Interviewer: The target is an SCP2 sterol-binding domain-containing protein from Actinomycetota.
Target sequence: MDLQYIKHYIAALPAMAQPHQEKIRGRDGTIKLAVGEAGTYMVTLRDGVVATEEGDGSADVTVRMSPQDFTKLTNGTLNVLAAAALGRIRFEGDMSLLIQLRAAFEG
Starting antibody, heavy and light variable domains: VH: EVQLQQSGAELARPGASVKLSCKASGYSFTKSVIQWVKQRPGQGLEWIGAIIVNSDYTRYIQNFKGKATLTADKSSSTAYMQLSSLASEDSAVYYCARNRVTEDTAVMAYWGQGTSVTVSS VL: DIVMTQSPASLSMAIGEKVTIRCITSTDVKKNLNWYQQKPGEPPKLLISEATKLQPGVPSRFSSSGYGTDFVFTIENMLSEDVADYYCLQLDFFQSTFGGGTKLEIK

Here is the predicted structure of the unmutated complex.
Amino acid sequence: MDLQYIKHYIAALPAMAQPHQEKIRGRDGTIKLAVGEAGTYMVTLRDGVVATEEGDGSADVTVRMSPQDFTKLTNGTLNVLAAAALGRIRFEGDMSLLIQLRAAFEG
Amino acid sequence: EVQLQQSGAELARPGASVKLSCKASGYSFTKSVIQWVKQRPGQGLEWIGAIIVNSDYTRYIQNFKGKATLTADKSSSTAYMQLSSLASEDSAVYYCARNRVTEDTAVMAYWGQGTSVTVSS
Amino acid sequence: DIVMTQSPASLSMAIGEKVTIRCITSTDVKKNLNWYQQKPGEPPKLLISEATKLQPGVPSRFSSSGYGTDFVFTIENMLSEDVADYYCLQLDFFQSTFGGGTKLEIK
């Protein structure tokens, strides 16, 4: 059940980001989201356009978390900084790309 | 509970660097977000940046990128802030602070006593 | 960077009066706003987290409300021991920002 929600939420990221294209324009890159048993997803930012695809590959930044913590992130109940301090969410690479994606989520 | 003990006052010349320390007691250090705050005499509080100890990940506010460098030493439970290219405007008290480990928050709940840095020409 | 507008910059109140301090954020921070008290020569002390959560040991005459961009901090029945500087702080994963502060005095 929660795994299907996560898959649909990630697939909807391009549409959720569209109103914020100007804020993310010029900050191109690839984000790898590894969401435990829900799978691994590649999120591409190019010229303000967000695209997503399930799969694995090289990325500018990788974010790893459980499906439960991803769900908390999407509904605003996850304290990301505290989760990172506890090792529940892990980052590798250039965090600046995540700042742009976070701005798209708040829309 | 864990206390934060900061290093002693620093007197430095313009252009020099100083490295401030913030020692945490207890083994919760690796689960900490250590944050740093500047306060010039008679002025307000200014957030500098944070380090996530378990990953060494750092974030800075724009004004302190290139000025401050945050590091942590897990073996000594000590966080550090290096201030480079010191100028008179860097004369201030610098605080370290951290979250409560038992809470799912990153709120600056515990504070060190502060370290005074004086830059004199 | 998020801009925090705290008002008033200074305030003189008689003992027993109600103190009101306002903090306005440039972006929606939801409930991620904290209030700090600082007395001369001391580090800041956390009074309120998550917009409304009173910290242990803090008297009930202190309170705060708000959500999103507009927050209000209140001291009912001011006492001489409440003379201090007060700061709001927004908490964000990527950065935090203090308000400009409010100097509270008796008179």
Every verdict on binding here comes from a computed prediction of the interface, and the structures are modelled too; nothing has been measured.

Interviewer: Is predicted binding impaired by heavy S32R + I52A + V101S?

Designer: Yes, impaired, so the starting design stays the parent sequence. Counting straight along the heavy chain, Ser32 sits in CDR-H1, Ile52 in CDR-H2 and Val101 in CDR-H3. Neither parent nor variant is placed on the target with confidence, so there are no contacts to compare. Two of the replacements give up greasy surface, which may hurt, but the three arrive together and none can be blamed alone.

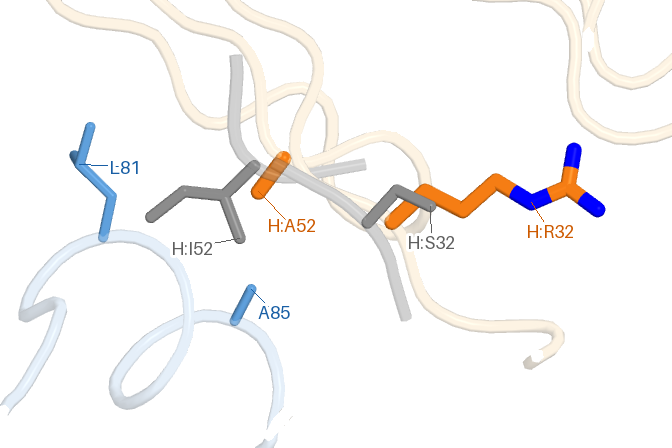
Heavy I52A and S32R, with the old side chains in gray, the new ones in orange and target Leu81 and Ala85 in blue. Throughout, dashed lines are the polar contacts of just the one model drawn; the description keeps to bonds found in a majority of the models.

Interviewer: Is predicted binding to the target diminished in the light D28F variant?

Designer: Yes, diminished, and the parent sequence is unchanged. Asp28 is in CDR-L1. The replacement trades a small negative side chain for a large aromatic one, but the model has no reliable placement for either, so the contacts don't explain the drop.

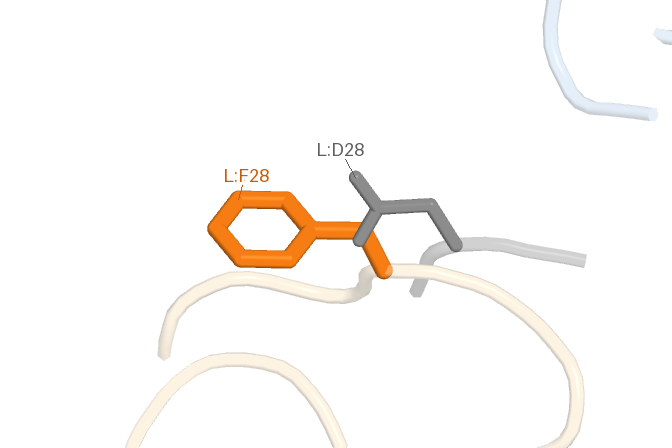
Light D28F, with no target residue close enough to be drawn.

Interviewer: Should I prioritize heavy A106Y + light D28F + light F93V when choosing which binders to make?

Designer: Yes, prioritize it; predicted binding rises, and this variant becomes the parent sequence. The parent had no dependable pose, but now contacts appear. Heavy Tyr106, in CDR-H3, lies against target Leu81 and Ala85. Light Val93, in CDR-L3, rests on Val80, Ala84 and Phe91, while light Phe28 only grazes Glu106 and Gly107. Tyrosine offers far more surface than alanine to a greasy patch, which probably helps, though the gain belongs to the set.

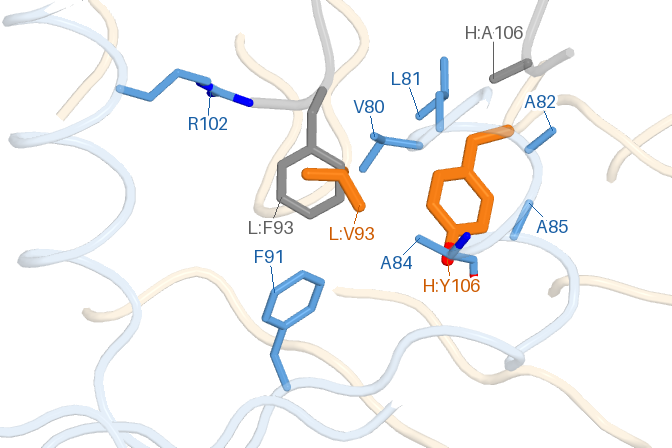
Light F93V and heavy A106Y, with target Val80, Leu81, Ala82, Ala84, Ala85, Phe91 and Arg102.

Interviewer: Could light F94H boost the predicted binding?

Designer: No, it likely reduces it by a large margin, so the parent sequence stands. Phe94, in CDR-L3, nestles among target Phe91, Met95, Leu98, Ile99 and Arg102. With histidine there, the model no longer settles on a pose. Histidine is smaller and more polar, so it probably suits that mostly greasy pocket less well.

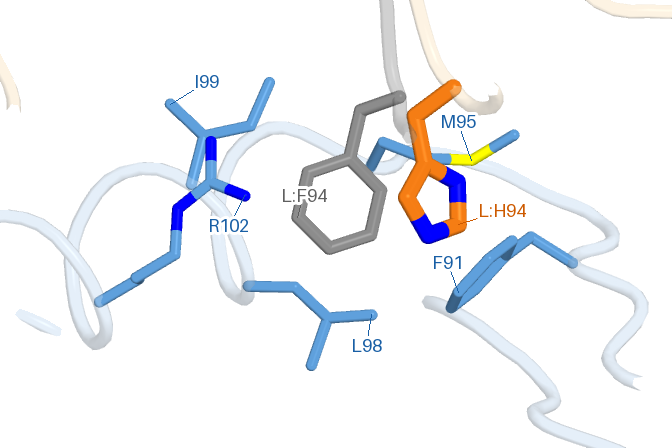
Light F94H, the variant laid onto the earlier design's pose, with target Phe91, Met95, Leu98, Ile99 and Arg102.

Interviewer: Tell me whether the heavy S55L variant is predicted to lose or gain affinity relative to the parent sequence.

Designer: It loses affinity, and heavily, in the prediction; the parent sequence remains. Ser55, in CDR-H2, makes only slight contact with target Arg90. Leucine leaves no trustworthy pose. A bulkier, greasy side chain is likely a poor neighbor for a charged arginine.

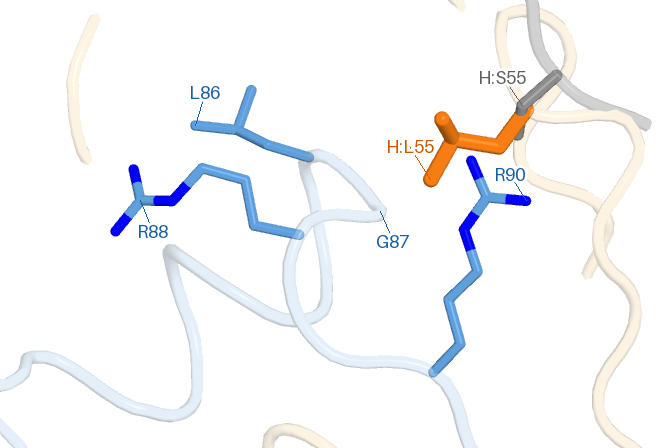
Heavy S55L, the variant laid onto the earlier design's pose, with target Leu86, Gly87, Arg88 and Arg90.

Interviewer: Is predicted binding impaired by heavy S32A?

Designer: No, it's preserved at about the same level, so the replacement is not carried forward. Neither Ser32 nor Ala32 holds a lasting contact with the target in these models, which fits the flat result.

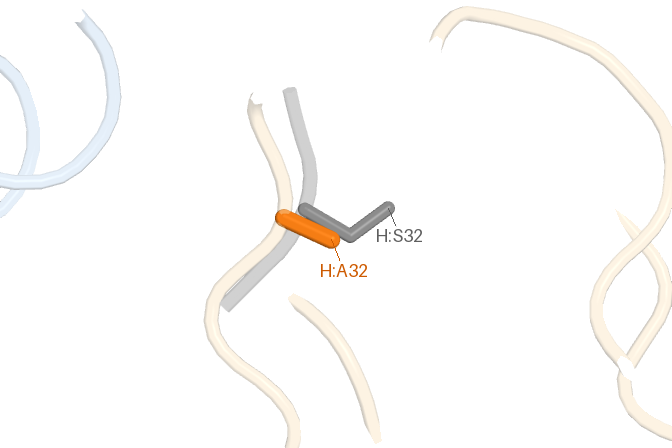
Heavy S32A, the old binder laid onto the new pose, with no target residue close enough to be drawn.

Interviewer: Is predicted binding diminished in the heavy Y57K + heavy Y106F + light T27W variant?

Designer: Yes, greatly diminished, and the parent sequence holds. Heavy Tyr57, in CDR-H2, covers target Arg90 and Phe91, and its side chain hydrogen-bonds to the backbone of Phe91. Heavy Tyr106 sits on Leu81 and Ala85, and light Thr27, in CDR-L1, brushes Glu106. None of the new side chains has a reliable placement. Putting lysine near Arg90 sets two positive charges close together, a plausible cost, but the losses can't be divided among the three.

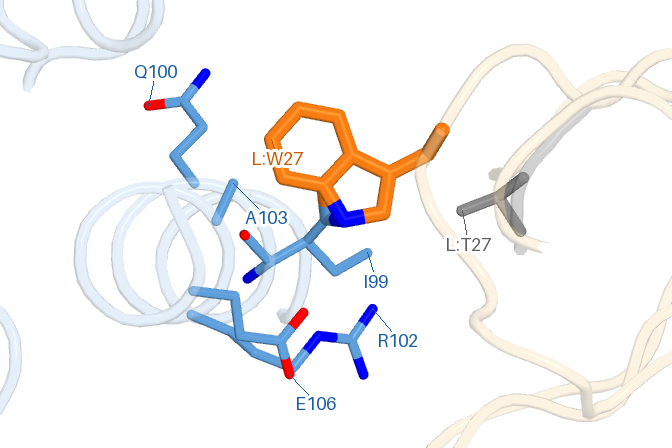
Light T27W, with target Ile99, Gln100, Arg102, Ala103 and Glu106.

Interviewer: Should I prioritize heavy V33W + heavy Y106L + light T27Y?

Designer: No, deprioritize it; predicted binding falls sharply, and the parent sequence stays. Heavy Val33, in CDR-H1, touches target Ala85 only lightly, Tyr106 covers Leu81 and Ala85, and light Thr27 skims Glu106. The variant has no dependable pose. Tryptophan may simply be too large beside Ala85, but the combination doesn't isolate that.

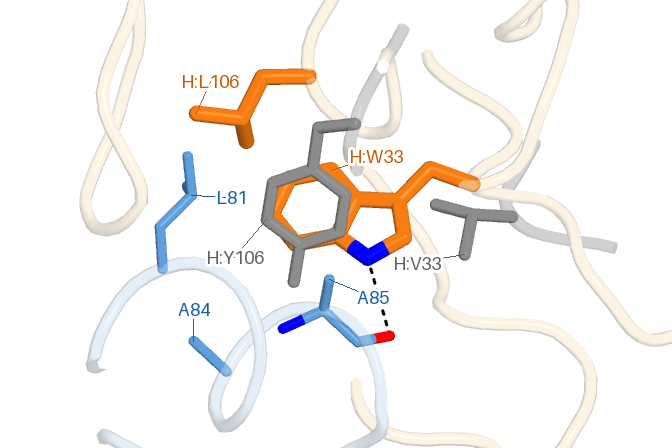
Heavy Y106L and V33W, with target Leu81, Ala84 and Ala85.

Interviewer: Could heavy N99D boost the predicted binding?

Designer: Yes, it likely boosts it by a large margin, and Asp99 joins the parent sequence. Asn99, in CDR-H3, has no lasting target contact, and Asp99 merely grazes Ala85. The visible gains are elsewhere on the heavy chain: a backbone-to-backbone hydrogen bond between Ser32 and Ala85, Val33 against Leu81, and a hydrogen bond from the Asn54 side chain to the backbone of Ala84. The credit goes to this single replacement, but its own contact is too slight to explain the effect.

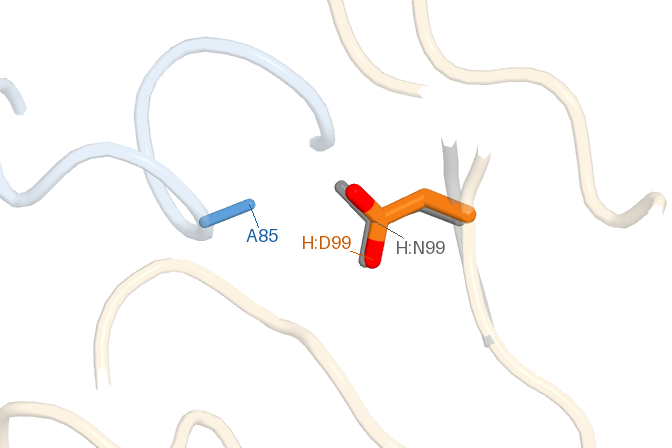
Heavy N99D, the old binder laid onto the new pose, with target Ala85.

Interviewer: Does the heavy Y106V variant lose or gain predicted affinity relative to the parent sequence?

Designer: It loses affinity in the prediction, so tyrosine stays. Tyr106 spans target Leu81, Ala82 and Ala85; valine keeps the first two. Heavy Val101 moves onto Ala85, but Ser32's backbone bond to Ala85, Asn54's hydrogen bond to Arg90 and Tyr57's contact with Glu92 all disappear. Valine is probably too small to do tyrosine's job.

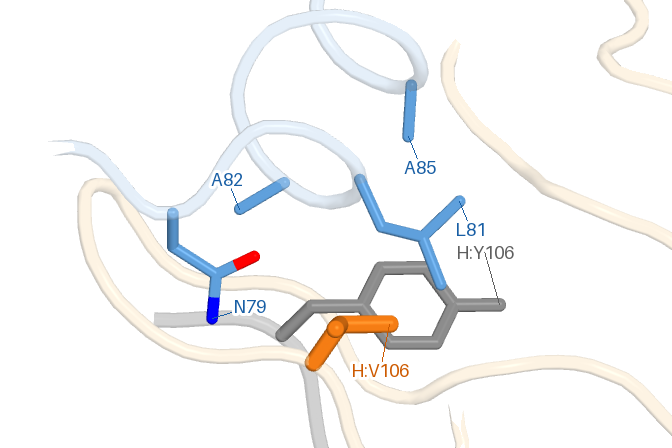
Heavy Y106V, with target Asn79, Leu81, Ala82 and Ala85.

Interviewer: Is predicted binding impaired by heavy Y106E?

Designer: Yes, severely impaired, and the parent sequence keeps Tyr106. Glutamate retains only the contact with target Leu81, giving up Ala82 and Ala85. Val101 reaches Ala85, but the hydrogen bonds from Ser32 to Ala85 and from Asn54 to Arg90 are lost. A negative charge is likely out of place among such greasy residues.

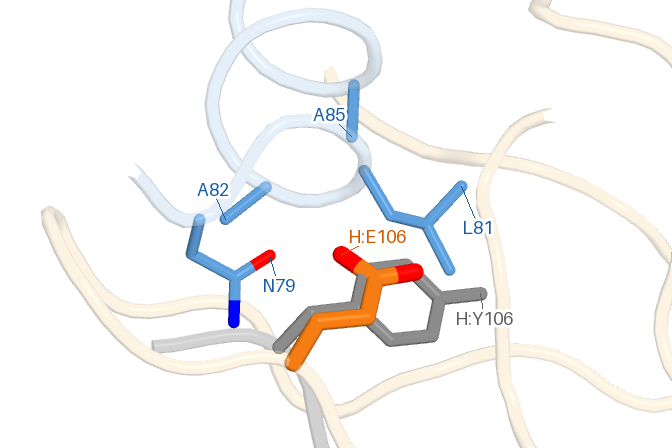
Heavy Y106E, with target Asn79, Leu81, Ala82 and Ala85.

Interviewer: Is predicted binding diminished in the heavy S32A + light K53T + light F94H variant?

Designer: Yes, diminished by a wide margin; none of it is carried forward. Heavy Ala32 only skims target Ala85, without the backbone bond Ser32 makes there. Light residue 53, in CDR-L2, has no lasting contact before or after. Light Phe94 covers Met95, Leu98, Ile99 and Arg102, whereas His94 keeps only Ile99. Also gone are the salt bridge from heavy Asp104 to Lys72 and the contacts of heavy Val33 and light Leu91 with Leu81. Histidine's smaller surface may contribute, but the replacements aren't separated.

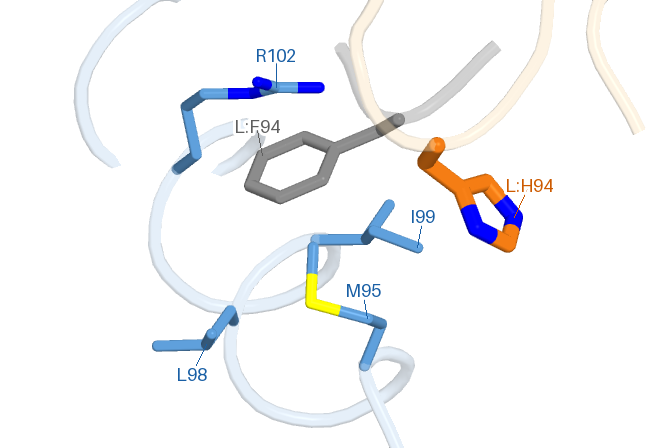
Light F94H, with target Met95, Leu98, Ile99 and Arg102.

Interviewer: Should I prioritize heavy Y57F + heavy R59G + light F94D?

Designer: No, deprioritize it; predicted binding falls, and the parent sequence stands. Heavy Phe57 still covers target Phe91 and Met95 but loses Glu92 and the hydrogen bond to the backbone of Gly93. Arg59, also in CDR-H2, rests on Met95, and glycine does not. Light Asp94 keeps Met95 and Ile99 but gives up Leu98 and Arg102. Heavy Val33 and light Leu91 both let go of Leu81. Phenylalanine lacks the hydroxyl needed for Tyr57's hydrogen bond, one likely cost among several.

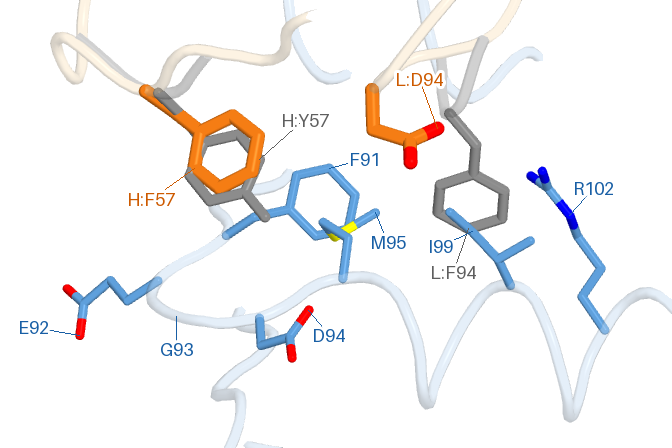
Heavy Y57F and light F94D, with target Phe91, Glu92, Gly93, Asp94, Met95, Ile99 and Arg102.

Interviewer: Could light K53T + F94H + Q95L boost the predicted binding?

Designer: Yes, it likely boosts it, and all three replacements enter the parent sequence. His94 exchanges Phe94's contacts with target Leu98 and Arg102 for one with Ser96, while keeping Met95 and Ile99. Positions 53 and 95 have no lasting target contact before or after. Elsewhere on the light chain, Phe28 settles on Glu106, Lys30 forms a salt bridge with Glu106, and Val93 reaches Met95. The opposite charges of Lys30 and Glu106 plausibly help, but the contacts don't show which replacement brings the gain.

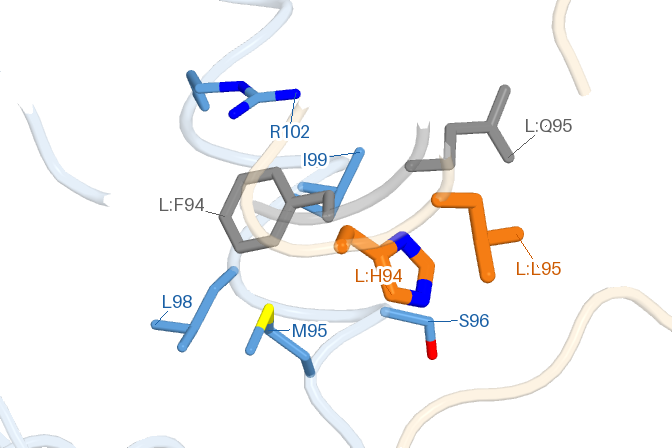
Light F94H and Q95L, with target Met95, Ser96, Leu98, Ile99 and Arg102.

Interviewer: Does the heavy D99L + light F28D + light V93F variant lose or gain predicted affinity relative to the parent sequence?

Designer: It loses a great deal of affinity in the prediction, so the parent sequence is kept. Heavy Leu99 gains target Leu81, and light Phe93 keeps all of Val93's contacts while adding Ala84. Light Asp28, however, loses Phe28's hold on Glu106 and Gly107. On the heavy chain, Ser32's bond to Ala85, Ile52's contact with Phe91 and Asn54's bond to Arg90 vanish. Aspartate near Glu106 places like charges together, a probable drawback, though the three replacements can't be untangled.

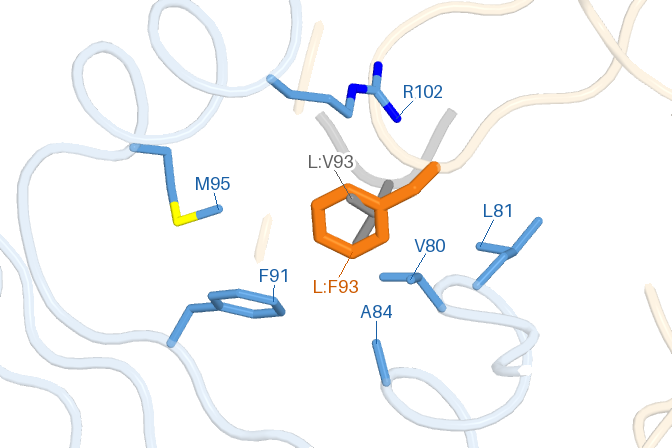
Light V93F, with target Val80, Leu81, Ala84, Phe91, Met95 and Arg102.

Interviewer: Which design finishes as the best?

Designer: The parent sequence from the K53T + F94H + Q95L step. Relative to the start it carries heavy N99D + A106Y and light D28F + K53T + F93V + F94H + Q95L, and it is predicted to bind far better.
Final design: VH: EVQLQQSGAELARPGASVKLSCKASGYSFTKSVIQWVKQRPGQGLEWIGAIIVNSDYTRYIQNFKGKATLTADKSSSTAYMQLSSLASEDSAVYYCARDRVTEDTYVMAYWGQGTSVTVSS VL: DIVMTQSPASLSMAIGEKVTIRCITSTFVKKNLNWYQQKPGEPPKLLISEATTLQPGVPSRFSSSGYGTDFVFTIENMLSEDVADYYCLQLDVHLSTFGGGTKLEIK

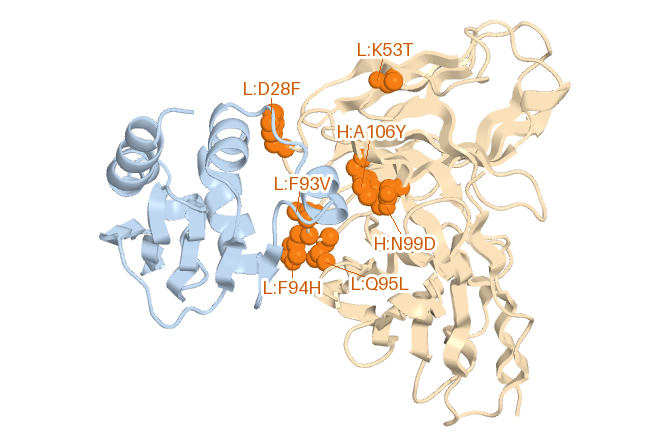
The whole final complex, target in pale blue and binder in pale orange, with the side chains that differ from the start as orange spheres.

Interviewer: What does this target want from a binder?

Designer: The predictions favor greasy and aromatic side chains over its Leu81, Ala82, Ala85, Phe91 and Met95 surface, ringed by matched charges. Heavy 106 wants tyrosine: valine and glutamate each fall alone, while phenylalanine and leucine fall only in combinations. Heavy Tyr57 combines an aromatic face with hydrogen bonds to the target's backbone, and both variants that replace it fall, though never alone. Heavy Val33, Ile52 and Val101 and light Val93 add greasy contact.

For the charges, heavy Asp104 pairs with Lys72, light Asp92 with Arg102 and light Lys30 with Glu106. Heavy Asn54 hydrogen-bonds to Arg90. Heavy Asp99 is strongly favored, for reasons the contacts leave open.

Interviewer: And what should a designer avoid?

Designer: Avoid a charge at heavy 106 and a bulky, greasy residue at heavy 55. Be wary of lysine at heavy 57 and aspartate at light 28, which are seen failing only in company. Light 94 depends on context: histidine fails alone in an earlier parent, yet belongs to the final set. Light Phe28 likewise falls alone at the start but sits well in the final model. So a side chain is best judged in the sequence that will carry it.